Reading single changes in a minibinder against UPF0225 protein A2512_02655

The target is the bacterial UPF0225 protein A2512_02655.

Target sequence: MSKKEKVGLCPCGTGLKFAECCGPFLEGSQLAPTAEALMRSRYTAFAVQNVPYLLRSWHRRTRPADLDLDDQAGFVWHGIEVLETEGGGQGEQNGVVEFAANFSGHGQEHRLHERAQFVCEEGQWLYVDGKVNPGRVPVTSEKIGRNEPCPCGSGKKYKKCCQPG

Starting binder: SLSQMMRIIATVIVQELIDRGMDEKDANELLERLRRAGSEEEVRRMIREFMRENGMPEKDAEEVIDLFDRMVGNQ

Predicted complex (target, then binder):
């Protein structure tokens, strides 16, 4: 099959056609076999606005009562990148998928970076919740915040000790 | 509750708070509260209170609120 006939590539970025990637999961003919597959299928469901799939793939403990996919603010999604997985393999019970998704809105570009947690119950992977990546290095106006203790060990705030000016 | 767009914005704001040195566990607890907020004004109030409680200077708090306002489309 030529590259020109790859119309309908899956939004989740695997390079596979939708029907060979997330389609069976969204249609309900197959269950996602791993946490990563579920996460990719949920991204695809956001992209195609499949609210029923999002709700049924959401763990009951954390699932919102309803879900509004309001795109009237002009957000455009530019793709998703899976950065790391921890567990979540076929036959396992727990998994974490760390991912980033780029989007734009109101003339600005942004990056959503999240560690999403998943559990498998009765053979079905379910999204539980997501947290901002806890491994990011804190960012200040300089490497050390003005009100933080000075790294020299003096006990003074950085701005009153080693910070120039 | 807020739209999905506002949930996404809240996540980006919490990323900014963590990047500015806020404790990641506290910031992620704020994220869960922000995802349940009922209005933009409530979100701004929660962000300001969190930043004040965590010792962020008023100027830095204004910069985070400016980011929020730009993301929702307010000038």
């Amino acid at each position: 099959m030529s590259k020109k006939e790859k119309v309908g590539l899956c939004p989740c970025g695997t390079g596979l056609k939708f029907a060979e990637c997330c389609g069976p999961f969204l249609e309900g003919s197959q269950l996602a076999p791993t946490a990563e597959a579920l996460m990719r299928s949920r991204y695809t469901a956001f992209a195609v606005q499949n609210v029923p799939y999002l709700l049924r793939s959401w763990h009951r403990r954390t699932r919102p009562a309803d879900l509004d996919l309001d795109d009237q603010a002009g957000f455009v999604w530019h793709g998703i990148e899976v950065l790391e997985t921890e567990g979540g393999g076929q036959g396992e019970q727990n998994g974490v998928v760390e991912f980033a998704a780029n989007f734009s809105g109101h003339g600005q570009e942004h990056r959503l970076h999240e560690r999403a947690q998943f559990v498998c119950e009765e053979g079905q992977w379910l999204y539980v919740d997501g947290k901002v990546n806890p491994g990011r290095v804190p960012v200040t106006s300089e490497k050390i915040g003005r009100n933080e203790p000075c790294p020299c060990g003096s006990g003074k705030k950085y701005k009153k000790c080693c910070q120039p000016g | 509750s807020l739209s999905q767009m506002m949930r996404i914005i809240a996540t980006v704001i919490v990323q900014e708070l963590i990047d500015r040195g806020m404790d990641e566990k506290d910031a992620n607890e704020l994220l869960e509260r922000l995802r349940r907020a009922g209005s933009e004004e409530e979100v701004r109030r929660m962000i300001r209170e969190f930043m004040r409680e965590n010792g962020m200077p008023e100027k830095d708090a204004e910069e985070v609120i400016d980011l929020f306002d730009r993301m929702v489309g307010n000038q």

Every structure and binding outcome here is a computed prediction, with no measured affinities behind it.

The first candidate makes the change S3N in the starting binder, our initial working design. Ser3, just ahead of helix 1, only grazes the target's Asp68. With S3N, the complex is predicted to hold about as well as before. Asn3 sits more fully against Asp68, but the binder's Arg35 loses a hydrogen bond to the backbone of target Gly130, and binder Glu32 is no longer close to target Asp129. These shifts apparently add up to little, and Ser3 stays.

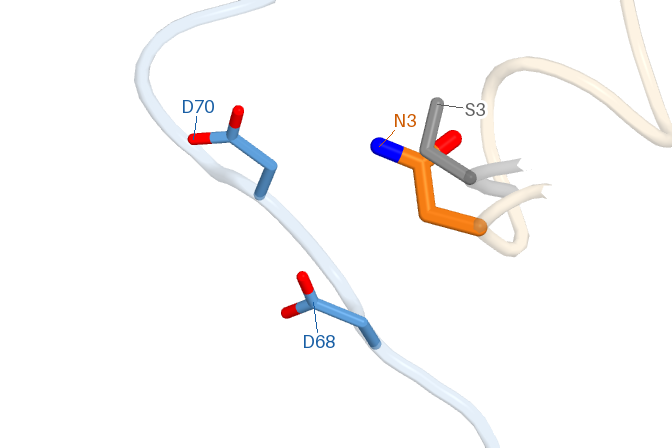
S3N near target Asp68 and Asp70, with the old side chain in gray, the new one in orange and target residues in blue. The close-ups each come from a single predicted structure, whose polar contacts are dashed; some don't hold up in repeat predictions, and the text doesn't count them.

Next is D19G in helix 1, where Asp19 has no lasting contact with the target. The variant's predicted affinity seems about the same as the working design's. Gly19 finds no partner either, so there is probably little at stake here, and the change is set aside.

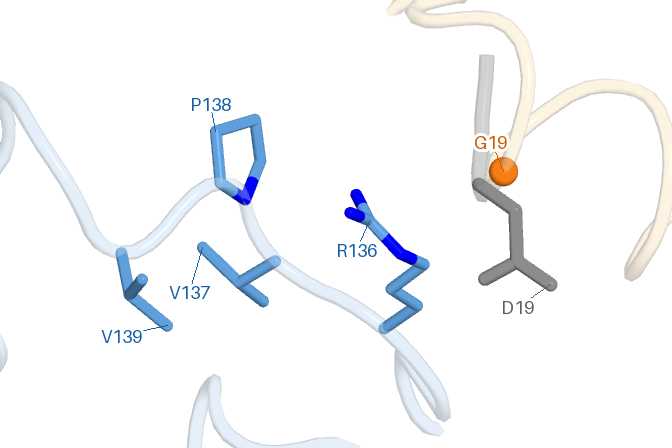
D19G beside target Arg136, Val137, Pro138 and Val139.

E32R reverses a charge in helix 2, where Glu32 lies near the target's similarly negative Asp129. This candidate roughly matches the working design in modelled binding. Arg32 makes no regular contact itself, though binder Arg35 gains a salt bridge to Asp129. The tidier electrostatics bring no clear benefit, so Glu32 remains.

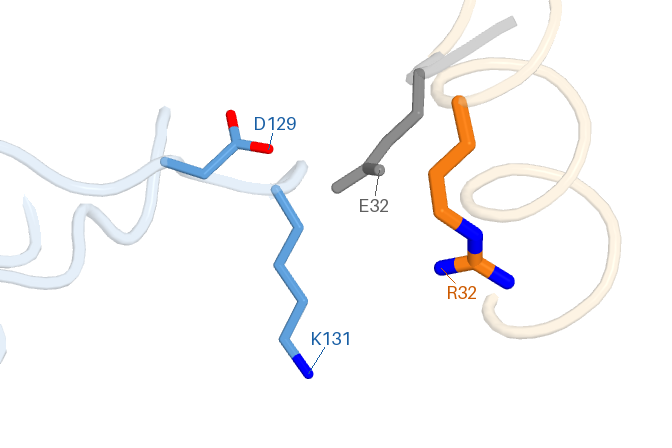
E32R with target Asp129 and Lys131.

D19A returns to the unpartnered Asp19. Its computed effect on binding is neutral. Alanine suits a helix better than glycine does, but it also fails to engage the target, which likely explains why both behave alike. The working design keeps Asp19.

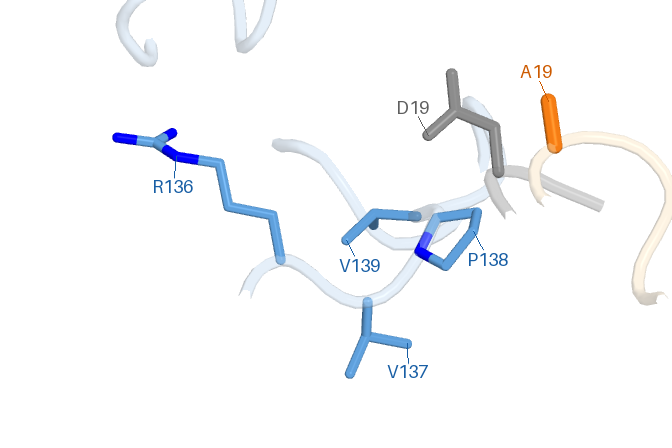
D19A beside target Arg136, Val137, Pro138 and Val139.

V72I enlarges a helix 4 residue that just brushes the target's His106. The complex is expected to stay about as stable as it was. Ile72 is equally peripheral, so its extra carbon presumably buries little against the target. Val72 stays.

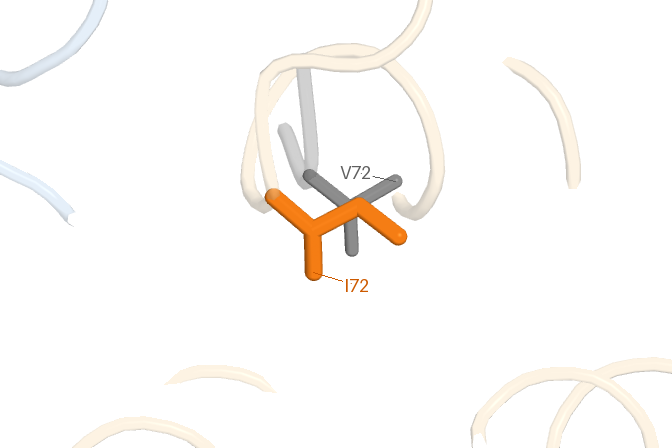
V72I, with no target residue near enough to be drawn.

N28E changes a helix 2 residue that rests against target Lys131 and hydrogen bonds to the backbone of target Val132. Predicted affinity comes out far lower than the working design's, and the change is dropped. The variant cannot be placed reliably on the target. A nearby lysine makes glutamate tempting, but glutamate is longer and cannot donate a hydrogen bond as an amide can, so losing the fit to the backbone is a plausible cause.

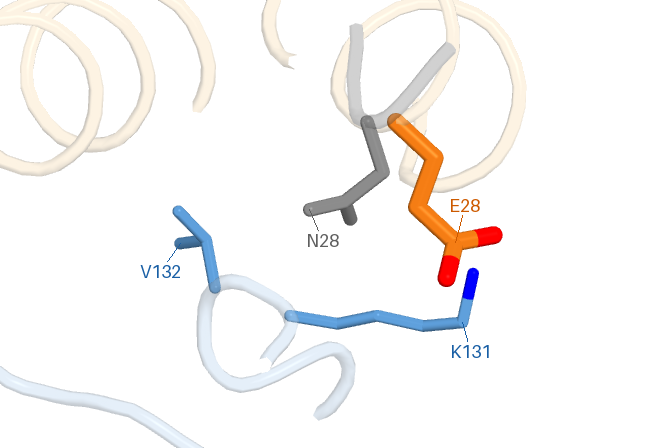
N28E, laid onto the earlier design's pose, with target Lys131 and Val132.

In V14N, the residue replaced is a helix 1 valine that leans on the target's Val132. This candidate badly underperforms the working design in modelled binding, with no convincing bound arrangement. Asparagine probably puts a polar amide where nonpolar contact is needed, and it may also unsettle the binder's own helix. Val14 is retained.

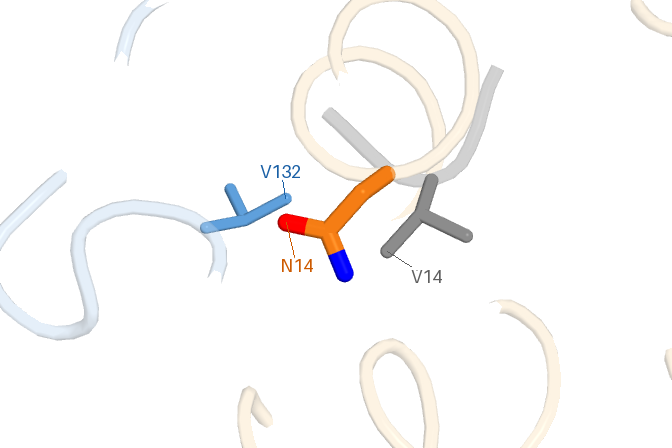
V14N, laid onto the earlier design's pose, with target Val132.

E32P revisits the glutamate near target Asp129. The predicted effect on binding is neutral. Pro32 has no consistent target contact, binder Arg35 loses its hydrogen bond to target Gly130, and binder Ile8 picks up target Phe75. Proline usually disrupts helices, and the contacts don't explain its tolerance here. Together with E32R, this suggests the charge at 32 matters little, and Glu32 stays.

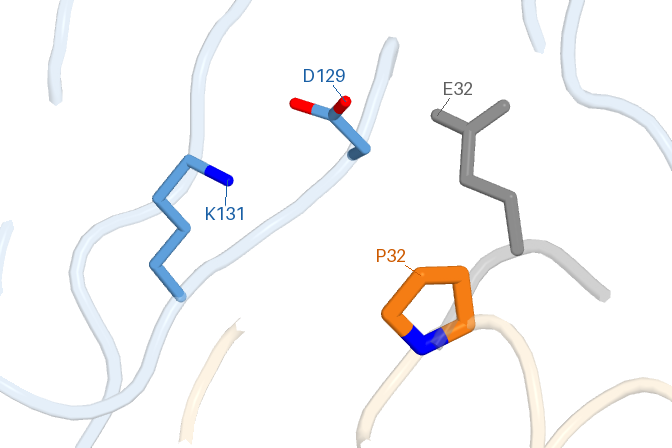
E32P with target Asp129 and Lys131.

Q15M alters a helix 1 glutamine that hydrogen bonds to the backbone of target Arg111 and His113 and touches Val132. Owing to Q15M, the modelled complex weakens. Met15 lies against the target's Leu112, His113 and Val132, but the hydrogen bonds are gone and the binder shifts position. The amide likely holds the helix in register with this target strand, which a greasy chain of similar size cannot do. Gln15 is kept.

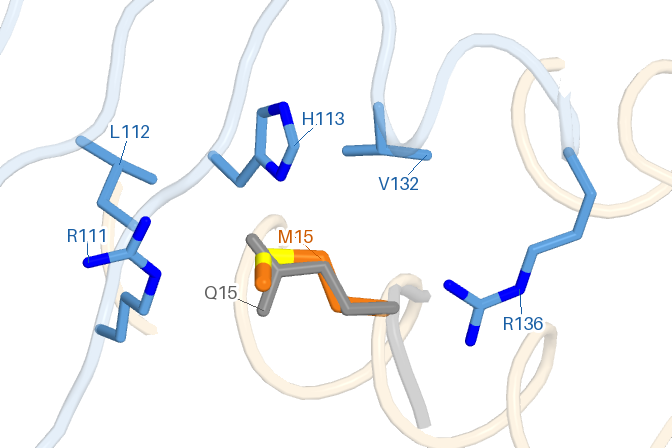
Q15M among target Arg111, Leu112, His113, Val132 and Arg136.

I9D replaces a helix 1 isoleucine that sits against the target's Phe75. Affinity is predicted to be much lower than the working design's, and no trustworthy complex emerges. The likely trouble is a carboxylate that would have to give up water beside an aromatic ring, along with aspartate's poor fit to helices. Ile9 stays.

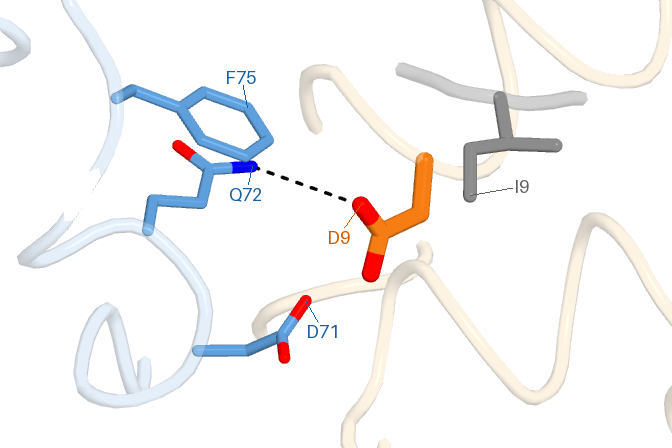
I9D with target Asp71, Gln72 and Phe75.

E24V changes a helix 2 glutamate that only skims the target's Pro134. This candidate outperforms the working design in predicted binding. Val24 settles against the proline ring, a nonpolar surface that probably suits a compact hydrophobic side chain better than a charged one. The E24V variant becomes the working design.

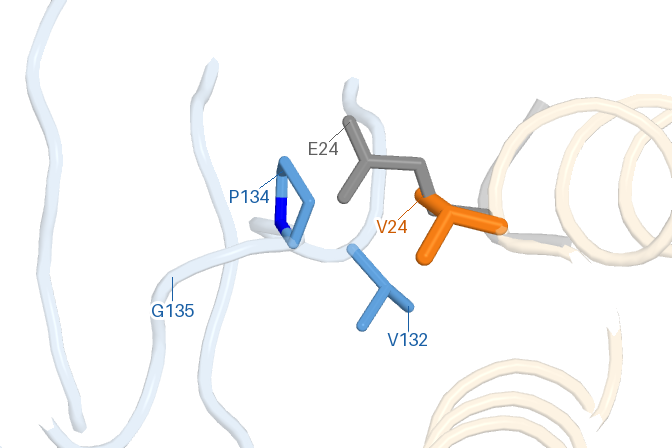
E24V with target Val132, Pro134 and Gly135.

T11K lengthens a helix 1 residue whose partner is the target's Leu112. The computed effect on binding is positive. Lys11 keeps Leu112, extends along target Glu114 and Val132, forms a salt bridge with Glu114 and hydrogen bonds to target Tyr127. Lysine seems to serve twice, with its carbon chain covering nonpolar surface and its charged tip reaching polar partners.

The surroundings adjust too. Binder Gln15 gains target Pro134 and Gly135, and binder Asp19 gains Pro134, while binder Val14 and Val24 lose their contacts with Val132 and Pro134, respectively. T11K is carried forward alongside E24V.

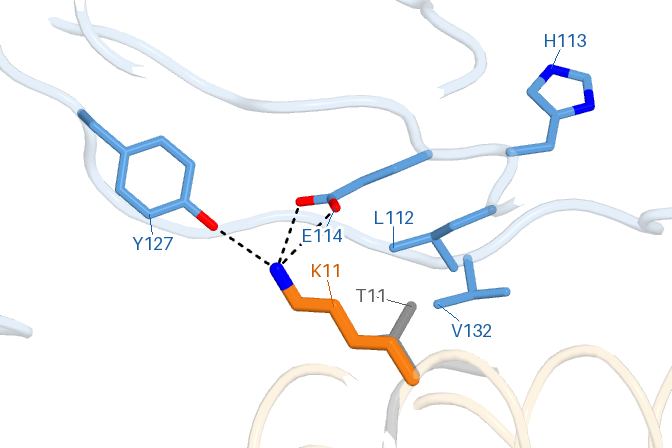
T11K among target Leu112, His113, Glu114, Tyr127 and Val132.

Q4L sits at the start of helix 1, where Gln4 now touches target Phe46, Leu67 and Leu69 and shares a backbone hydrogen bond with target Asp68. With Q4L, the complex is predicted to strengthen. Leu4 gives up Leu69 and the hydrogen bond but nestles among the target's Phe46, Val51, Trp58 and Leu67. Binder Ile8 also gains target Phe46 and Phe75, and binder Ile9 gains Phe75. Leucine likely fills this hydrophobic pocket better than an amide and helps seat the helix. Q4L joins the working design.

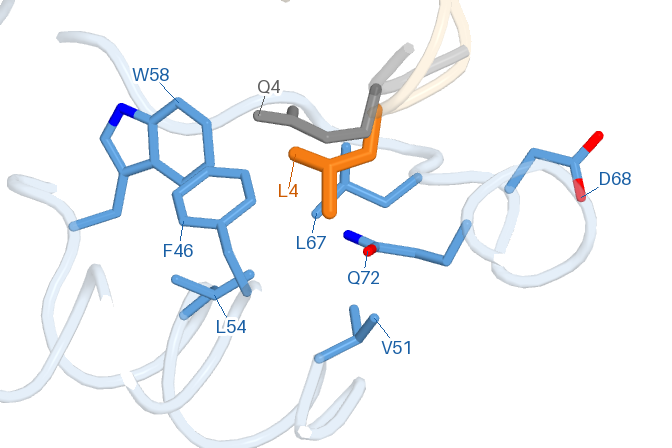
Q4L with target Phe46, Val51, Leu54, Trp58, Leu67, Asp68 and Gln72.

Q75V changes the binder's C-terminal residue, which has no persistent target contact. Modelled affinity appears level with the working design's. Val75 is no more engaged, although binder Gln15 adds a contact with target Leu112. A hydrophobic side chain presumably offers little without a surface to cover, so Gln75 remains.

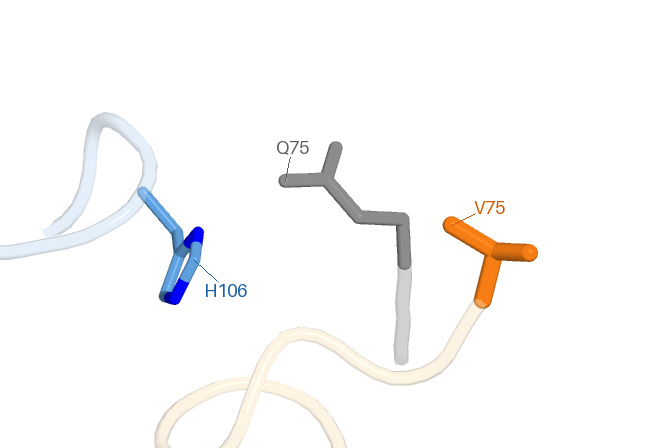
Q75V near target His106.

I18T swaps a helix 1 isoleucine that lies against target Val132 and Pro134. This candidate about matches the working design in predicted binding. Thr18 instead hydrogen bonds to target Asn133, while binder Gln15 gains contact with target Leu112 and Asn133, including a backbone hydrogen bond to the latter. The new interactions may offset the lost packing, and Ile18 stays.

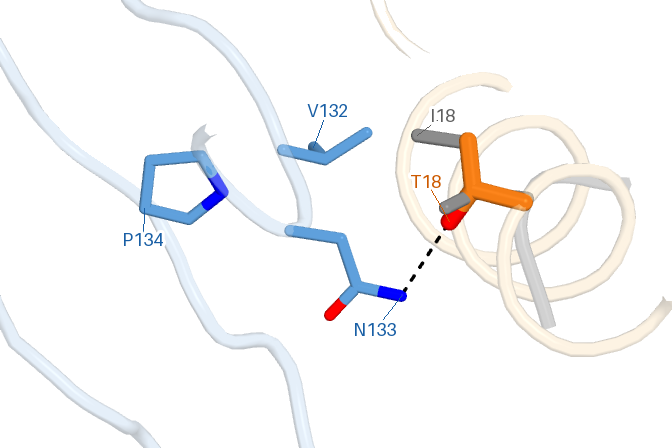
I18T with target Val132, Asn133 and Pro134.

K11S shortens the lysine that spans target Leu112, Glu114 and Val132 and bonds to Glu114 and Tyr127. The predicted effect on binding is negative. Ser11 hardly reaches the residues lysine covered, and both the salt bridge and the hydrogen bond disappear. Like the original threonine, serine is probably too short and lacks the useful charge. Lys11 is kept.

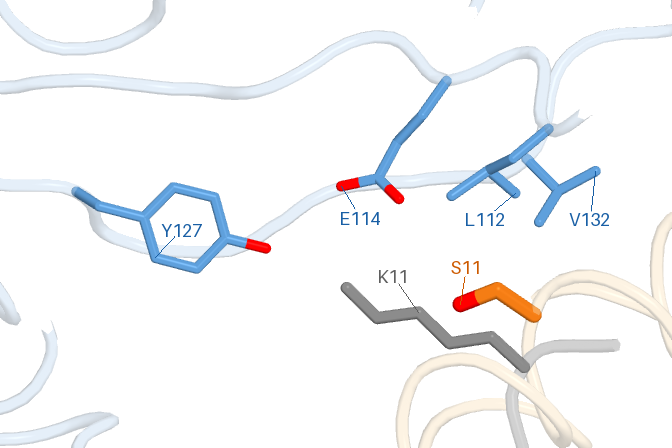
K11S with target Leu112, Glu114, Tyr127 and Val132.

The best design overall carries Q4L+T11K+E24V. It is predicted to bind far better than the starting binder, with a confidently modelled interface.

Final binder: SLSLMMRIIAKVIVQELIDRGMDVKDANELLERLRRAGSEEEVRRMIREFMRENGMPEKDAEEVIDLFDRMVGNQ

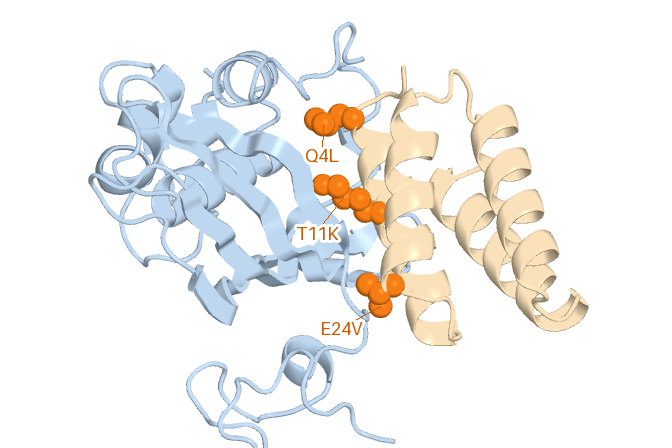
The whole final complex, with the target in pale blue, the binder in pale orange and the side chains that differ from the start as orange spheres.

For this target, the predictions favor an interface carried mainly by the binder's helix 1. One end wants hydrophobic side chains, with Leu4 in the pocket of target Phe46, Val51, Trp58 and Leu67, and Ile9 against target Phe75. Binder Ile8, Val12 and Met71 cover neighboring nonpolar surface, including target Phe103, though they were never varied. Farther along, the models favor a long, positive side chain at 11 to reach target Glu114 and Tyr127, a nonpolar one at 14 beside target Val132, and amides at 15 and 28 to hydrogen bond with the target's backbone. Valine is preferred to glutamate at 24, although its contact with target Pro134 does not persist.

The predictions argue against aspartate at 9, a short side chain at 11, asparagine at 14, methionine at 15 and glutamate at 28. Binder positions 3, 18, 19, 32, 72 and 75 tolerate the substitutions tried without a clear gain, although 19 was only varied before it came into contact with the target.